# Editing a nanobody against a colicin/pyocin immunity protein

An aspartate sits in the middle of this site, on a helix lined with glutamates and threonines and beside a patch of hydrophobic side chains. It belongs to a colicin immunity protein/pyocin immunity protein from Betaproteobacteria, possibly a single domain of it, and the binder was a 122-residue nanobody. No binding was measured, and all structures and outcomes here were computed.

Target sequence: MNYLTYEAYLDEVTTLLTELYDLDDDAAIKLVMDAQEAEYFSPHDDHEEMRTLERAKEDAVALYQAKQNRNQTQHKQQLRVKGKKRT

Starting nanobody: QVQLQESGGGLVQPGGSLRLSCSASGSISSISRMGWYRQALGKQRELVANIRVLGAPKYIDSVKGRFTISRDNAKNMVYLQMNSLKPEDTAVYFCNARRYSFGDDPGVIQYWGQGTQVTVSS

The predicted pose of the binder on its target:
């Protein structure tokens, strides 16, 4: 079998998140579920050829990076609010 | 559902070897991690080794260099080769498989075998 099933693909992305970024299971599951709800994985569900190990690693990296970018944006907004109060 | 069955446990002298086997059956296409845990009398169950379907094996420090986990994906088998056994390796060894659920009840689903006793004694 050259391609993962859809469920195995999501499992692989989730597993990679825990191993690459030391996320606990709940955090990794939430990232994957949020992406699924946002239809990030709809093309993977529709096309078995997208469900490869190489793509699963790419997706794990992308999902984690998107999470980090959202956290950095929120942190910068908090610093800007504090700076305005000081000035 | 996934069923796991261990075999290969027994009584062995210190320095000896045993090979544990775990046969997996059922809905196994979504299982991405399998491993071995052990539980000594009066202690908590601890990870010994795990292996992803397509990843490198991982071991706890106390067994590195002595134990080898391997997987035969065609036969749905996971093995634990245990060499240079010590009395502190005495425990019930459990095969474990894990998968994630992303539906209405998200979380980690684990499957366990019944366990196989390994006793290292002179």
């Amino acid at each position: 079998m050259n391609y993962l099933t859809y469920e195995a693909y999501l499992d692989e992305v989730t597993t990679l998140l825990t191993e690459l970024y030391d996320l606990d299971d709940d955090a990794a599951i939430k990232l994957v579920m949020d992406a699924q709800e946002a239809e990030y994985f709809s093309p993977h569900d529709d096309h078995e050829e997208m469900r490869t190990l190489e793509r699963a690693k790419e997706d794990a990296v992308a999902l984690y990076q998107a999470k980090q970018n959202r956290n950095q944006t929120q942190h910068k907004q908090q610093l800007r609010v504090k700076g305005k109060k000081r000035t | 559902q996934v069923q796991l069955q261990e075999s290969g446990g027994g009584l062995v002298q210190p320095g000896g070897s045993l090979r544990l086997s775990c046969s997996a059956s059922g809905s196994i296409s979504s299982i991405s991690r399998m491993g071995w845990y052990r539980q000594a009398l009066g202690k908590q169950r601890e990870l010994v080794a795990n292996i992803r379907v397509l990843g490198a094996p991982k071991y706890i420090d106390s067994v590195k260099g002595r134990f080898t986990i391997s997987r035969d994906n065609a036969k749905n088998m996971v093995y634990l080769q245990m060499n240079s056994l010590k009395p502190e390796d005495t425990a019930v060894y459990f095969c474990n498989a894990r998968r994630y659920s992303f539906g209405d009840d998200p979380g980690v689903i684990q499957y366990w075998g019944q366990g196989t006793q390994v006793t290292v004694s002179s």

Numbering runs sequentially along each chain and follows no antibody scheme. In the starting model, that aspartate, target D11, met S32 from the nanobody's CDR1 and Y100 and F102 from CDR3. CDR2 supplied R52 and K58, which formed salt bridges with the target's glutamates. A script chose the edits, and each variant was compared with the reference, the best design up to that point.

## 1. F102E and V108R

In CDR3, F102 lay against target L10, D11, T14, I29, V32 and M33, while V108 rested on target D25. Replacing both greatly reduced predicted binding, and the pair was dropped. The complex could not be modelled reliably. A carboxylate is a poor match for a largely hydrophobic patch next to an aspartate, but the arginine may share the blame.

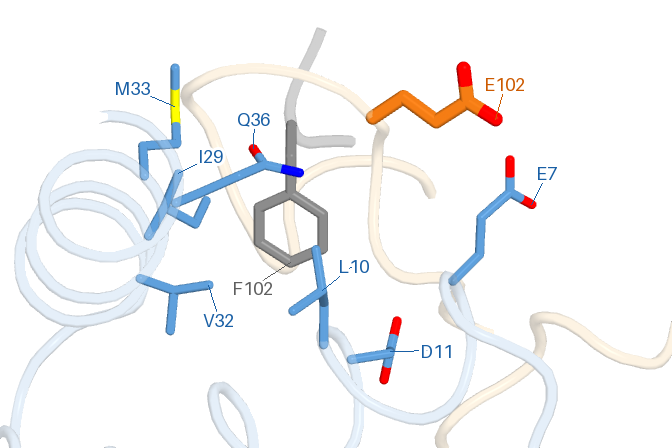
F102E, with the variant laid onto the earlier pose, shows the old side chain in gray, the new in orange and target residues including L10, I29 and M33 in blue. Each close-up shows one of several predicted models, with close polar atoms joined by dashes; the text goes by what most predictions agree on, which may be fewer bonds.

## 2. Y100W

Nanobody Y100 packed against target D11, T14, T15, D25 and I29, hydrogen bonding to D25 and, through its backbone, to D11. Tryptophan was strongly disfavored by the calculation and was not kept. No trustworthy pose emerged, perhaps because the larger indole did not fit this space.

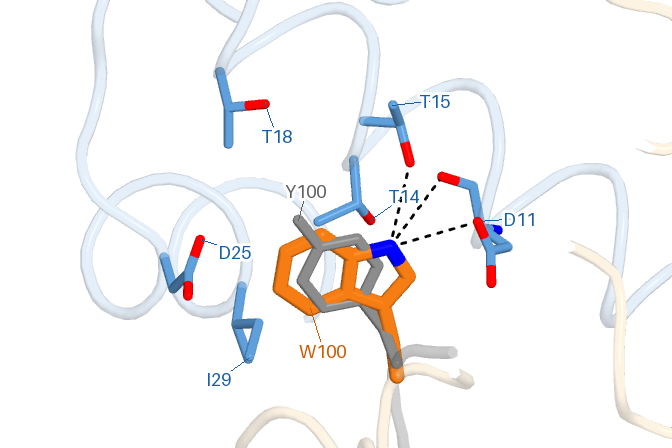
Y100W is shown with target D11, T14, T15, D25 and I29.

## 3. R33H

R33, in CDR1, only grazed target T15, T18 and E19. With histidine there, predicted binding was essentially unchanged, so the reference stood. H33 packed on T15 and hydrogen bonded to D11 and T15, but the salt bridge from nanobody R98 to target D25 disappeared. Gains and losses may have cancelled.

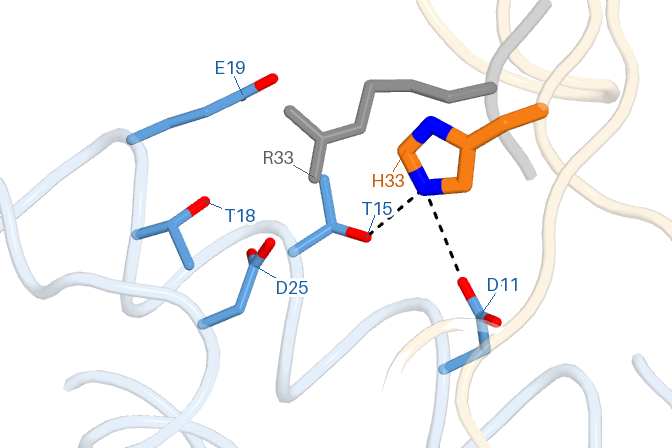
R33H is shown with target D11, T15, T18 and E19.

## 4. R33S

The same lightly engaged arginine was shortened to serine. This variant was predicted to bind worse and was discarded. S33 made no lasting contact with the target. Since histidine had been tolerated, reaching the helix probably mattered more than carrying a full positive charge.

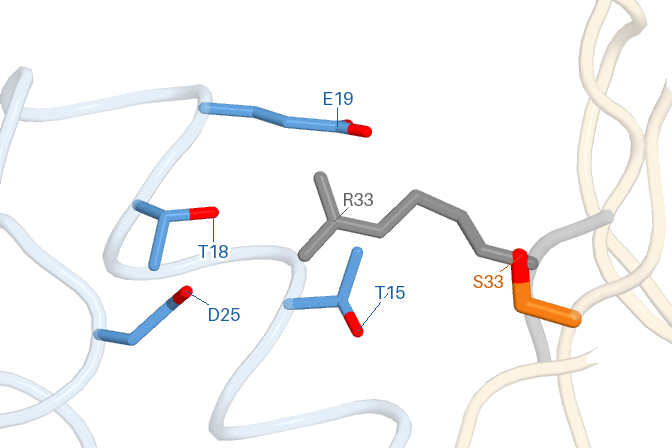
R33S is shown with target T15, T18 and E19.

## 5. F102Y

This edit added a hydroxyl to the CDR3 ring on the target's hydrophobic patch. Predicted binding stayed about level, and phenylalanine remained. Y102 preserved the ring's packing and added hydrogen bonds to target D11 and T14 and to the backbone of L10 and D11. Those bonds may only have repaid the cost of taking polar groups out of water.

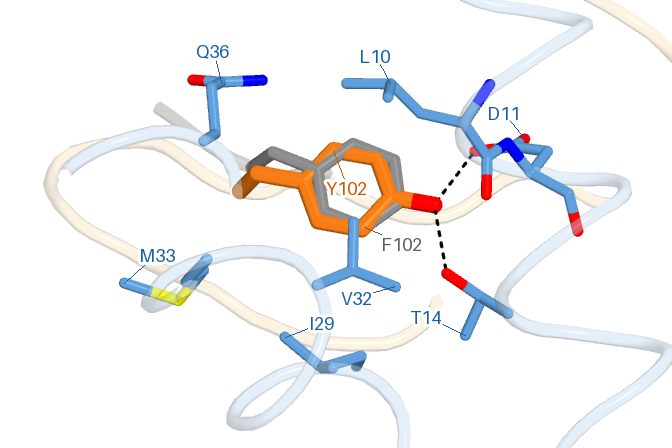
F102Y is shown with target L10, D11, T14, I29, V32 and M33.

## 6. R98N and F102L

These CDR3 edits removed the arginine paired with target D25 and the ring on the hydrophobic patch. Predicted binding was weaker, and neither was retained. The model gave no dependable pose. Asparagine cannot form a salt bridge and leucine covers less surface than phenylalanine, so either could have been responsible.

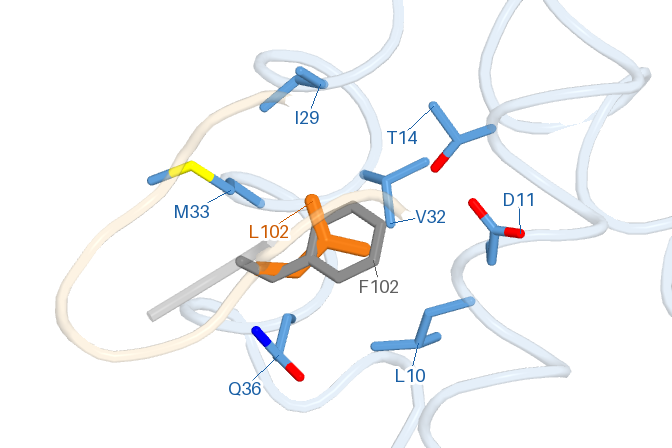
F102L is shown with target L10, I29, V32 and M33.

## 7. L54H

Nanobody L54, in CDR2, packed against target L53. The calculation was roughly indifferent to histidine, and the reference held. H54 touched both L4 and L53 of the target, while nanobody R33 settled against target T15. The extra contact apparently offered no net advantage.

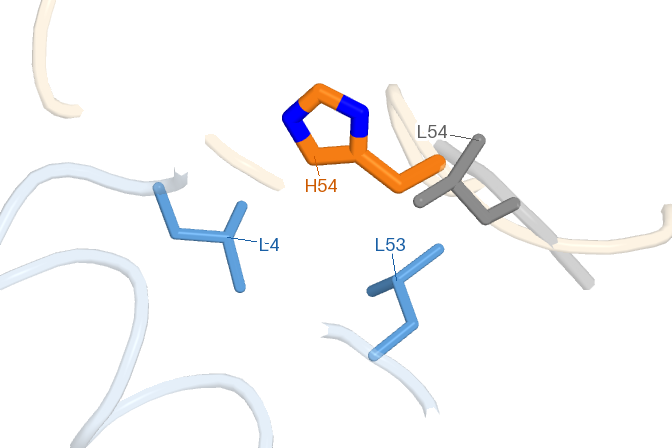
L54H is shown with target L4 and L53.

## 8. V108Y

V108, the small CDR3 side chain resting on target D25, became tyrosine. Predicted binding was much weaker, and the edit was abandoned. The nanobody could not be placed with confidence. A bulky ring may have crowded D25 or disturbed the shape of CDR3.

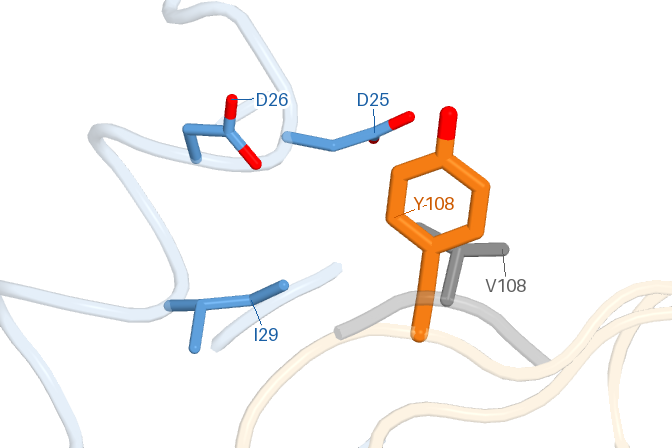
V108Y is shown with target D25, D26 and I29.

## 9. S30A

S30 of CDR1 brushed target E7, A8 and D11. Alanine left predicted binding about the same and was not adopted. A30 packed against E7, and the serine hydroxyl seems to have contributed little.

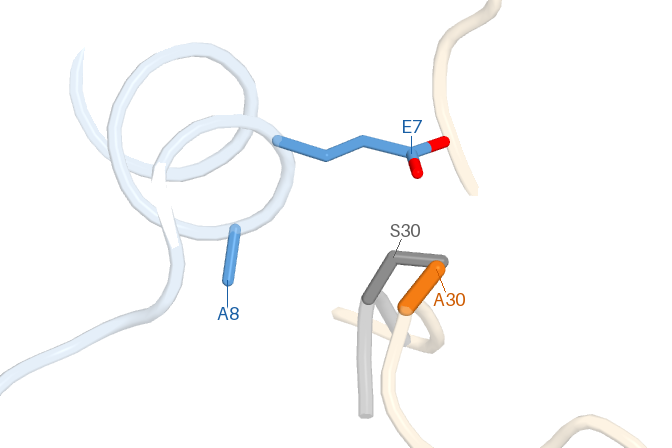
S30A is shown with target E7 and A8.

## 10. I31Y

I31, also in CDR1, had no persistent contact with the target. Tyrosine improved predicted binding, and this variant became the reference. Y31 made no persistent contact either, and nanobody F102 lost its packing on target M33. The contacts did not explain the gain, though an effect on loop shape is possible.

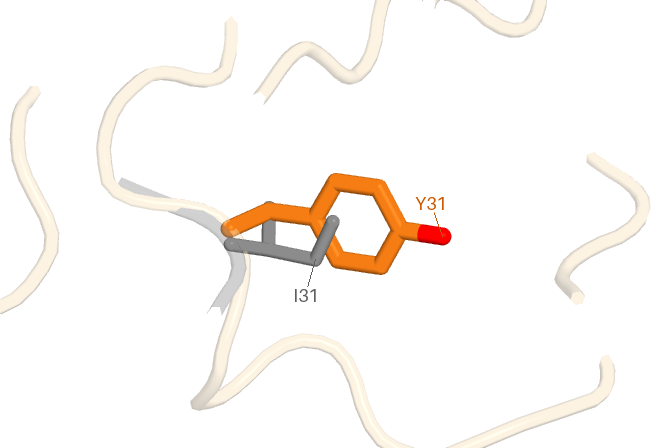
I31Y is shown with no target residue close enough to be drawn.

## 11. K58R and R99E

On the I31Y reference, nanobody K58 formed a salt bridge with target E19, and R99 in CDR3 just reached target D11. The calculation disfavored the two edits together, and both were dropped. R58 kept the bridge, and E99 still skimmed D11. Reversing a charge near an acidic surface could have hurt, but this variant did not separate the edits.

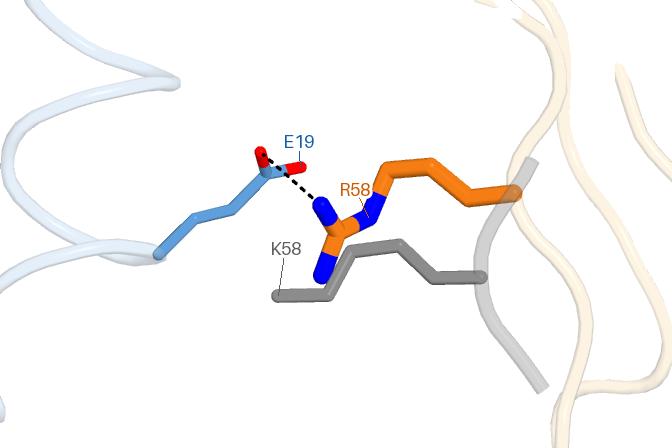
K58R is shown with target E19.

## 12. V53L

Nanobody V53, in CDR2, had no regular contact with the target. With leucine, predicted binding was stronger, and V53L joined I31Y in the reference. The new side chain only grazed target L4 and E12, but CDR1 shifted its contacts. S32 traded its side-chain hydrogen bond to target D11 for a backbone one and gained another to E12, while R33 bonded to target T18. Although F102 lost its packing on D11, the leucine may have helped indirectly by seating CDR1 against the helix.

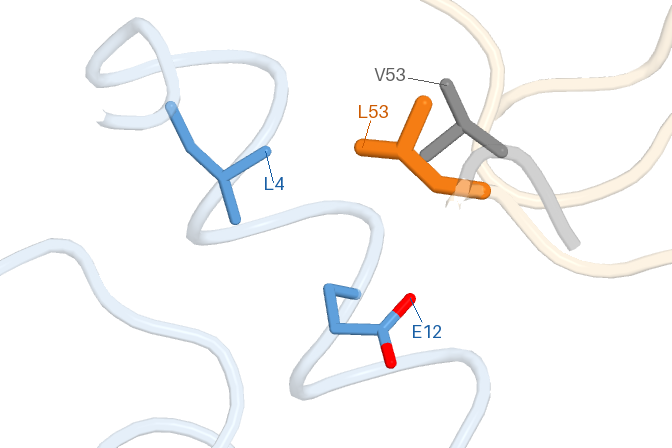
V53L is shown with target L4 and E12.

## 13. R98Y

Tyrosine replaced R98, the CDR3 arginine that formed a salt bridge with target D25. The variant was predicted to bind far worse and was set aside. Y98 packed on target D25 and I29 and hydrogen bonded to D26, but the pose shifted. Nanobody R33 picked up a salt bridge to target D11, while S32 lost contacts with D11 and E12. The charge pair at D25 probably helped hold the nanobody in register.

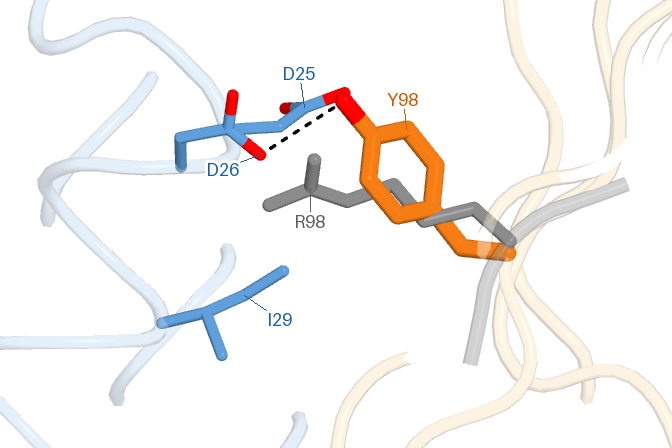
R98Y is shown with target D25, D26 and I29, the old binder laid onto the new pose.

## 14. Y100F

This edit removed the hydroxyl through which nanobody Y100 bonded to target D25. Predicted binding was reduced, so tyrosine stayed in the reference. F100 kept the backbone bond to D11 and most of the ring packing, but the D25 bond was gone, as was the salt bridge from nanobody R52 to target E19. Either loss could have mattered in this background.

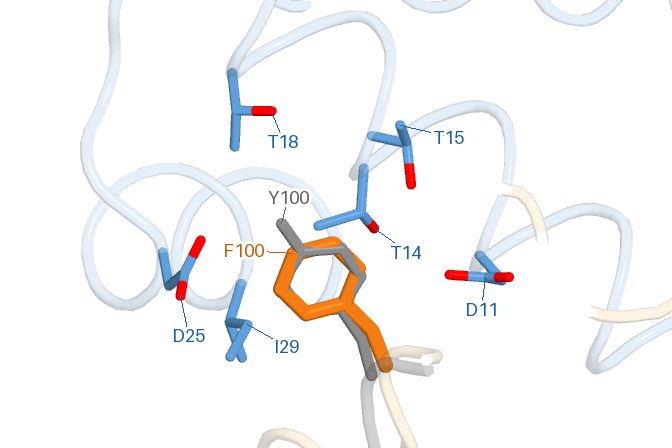
Y100F is shown with target D11, T14, T15, D25 and I29.

## 15. L54H

Histidine again replaced nanobody L54, which still packed on target L53, this time with I31Y and V53L present. Predicted binding was weaker, and the edit was not kept. H54 touched target L4 and L53 as before, but nanobody S32 lost its bond to E12 and its packing on D11, while regaining a side-chain bond to D11. The once neutral edit may have upset the arrangement that came with V53L.

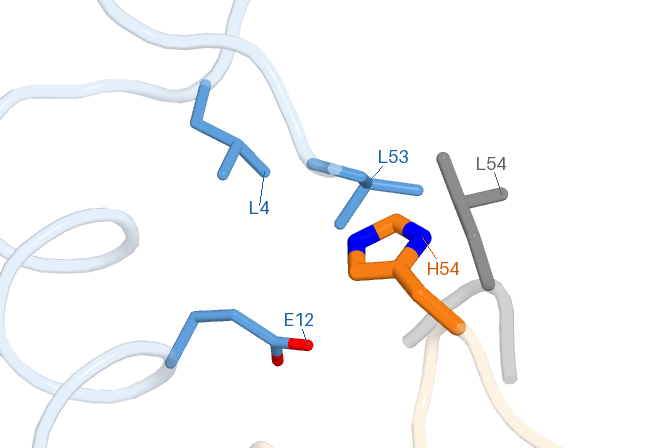
L54H is shown with target L4, E12 and L53.

## 16. K58R

Nanobody K58, paired with target E19, was now changed to arginine on its own. The calculation disfavored it, and lysine remained. R58 kept the salt bridge and packed on E19, and nanobody R52 gained contact with target L16. Nothing in these contacts accounted for the decline, but it showed that R99E need not have been the sole cause in variant 11.

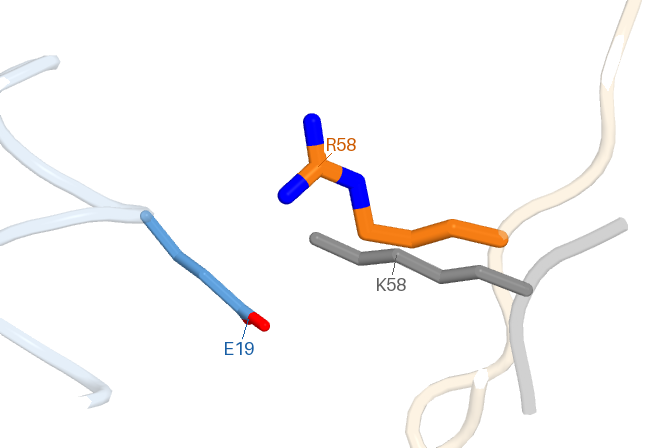
K58R is shown with target E19.

## 17. S32L

Nanobody S32 nestled against target D11, E12 and T15, hydrogen bonding to each. Leucine reduced predicted binding and was discarded. L32 had no stable contact, and neighboring R33 lost its hold on target T15 and T18. This polar face probably needed a small hydrogen-bonding side chain to let CDR1 approach closely.

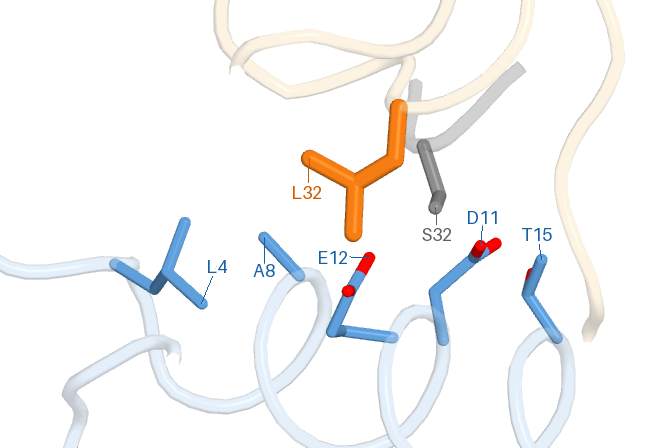
S32L is shown with target D11, E12 and T15.

## 18. Y31F and P106V

In the reference, nanobody Y31 lightly touched target D11, and P106 in CDR3 packed on target M33. The double variant was predicted to bind worse and went no further. F31 and V106 made the same contacts as their predecessors, but nanobody S32 exchanged its bond to E12 for one to D11, and R33 came off T15. Losing either the hydroxyl or the proline's rigidity might have altered the loops.

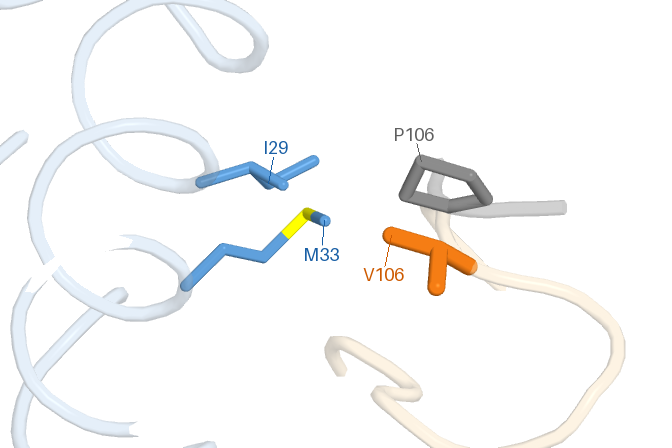
P106V is shown with target I29 and M33.

## 19. L54G and Y100F

These edits removed the CDR2 side chain packed on target L53 and the CDR3 hydroxyl bonded to target D25. Together they improved predicted binding, and the variant became the reference. G54 only grazed target E12 and L53, while F100 retained the backbone bond to D11 and packed on T14, T15, D25 and I29. Nanobody R52 gained packing on target L16 and, unlike in variant 14, kept its bridge to E19.

Because Y100F alone had been disfavored on the same reference, glycine evidently changed the balance, perhaps by letting CDR2 settle differently. L54G was never tried alone, so whether phenylalanine helped or was merely tolerated remained open.

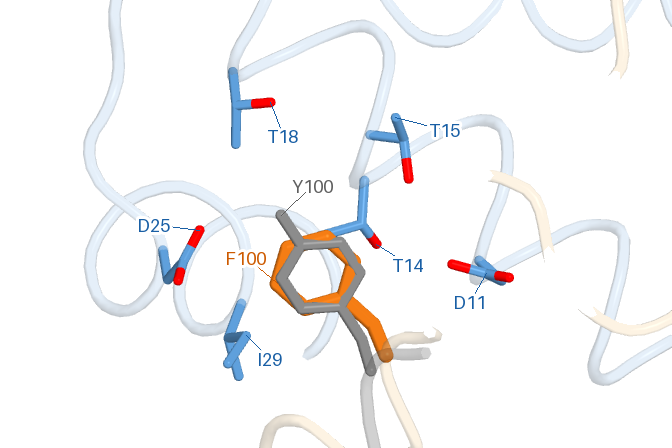
Y100F is shown with target D11, T14, T15, D25 and I29.

## The resulting design

Variant 19 was the best overall, carrying I31Y, V53L, L54G and Y100F. Its predicted binding was far stronger than that of the starting nanobody, and its interface was modelled with confidence.

Final nanobody: QVQLQESGGGLVQPGGSLRLSCSASGSISSYSRMGWYRQALGKQRELVANIRLGGAPKYIDSVKGRFTISRDNAKNMVYLQMNSLKPEDTAVYFCNARRFSFGDDPGVIQYWGQGTQVTVSS

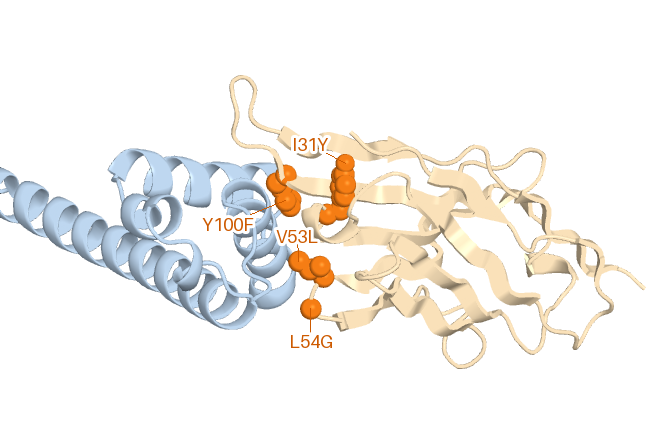
The whole final complex is shown with the target pale blue, the binder pale orange and the side chains that differ from the start as orange spheres.

## What this target wants from a binder

The predictions favored a binder with aromatic rings in CDR3 and basic side chains facing the target's acids. Phenylalanine or tyrosine at nanobody position 102 covered target L10, I29, V32 and M33. Position 100 took a ring of the same size, with its backbone bonded to target D11, though phenylalanine was favored there only alongside G54. R98 paired with target D25, and R52, which was never varied, paired with E12 and E19. The polar face around target D11 and T15 suited a small hydrogen bonder at 32 and a side chain long enough to reach it at 33. At the margins, the calculation favored tyrosine at 31 and leucine at 53, although neither made much direct contact when introduced.

The predictions argued most strongly against extra bulk at nanobody positions 100 and 108 and against trading R98 for tyrosine. They also disfavored leucine at 32, serine at 33, arginine at 58 and, in the later background, histidine at 54. Added contacts alone were a poor guide to predicted binding, and the effect of an edit could depend on what else had changed.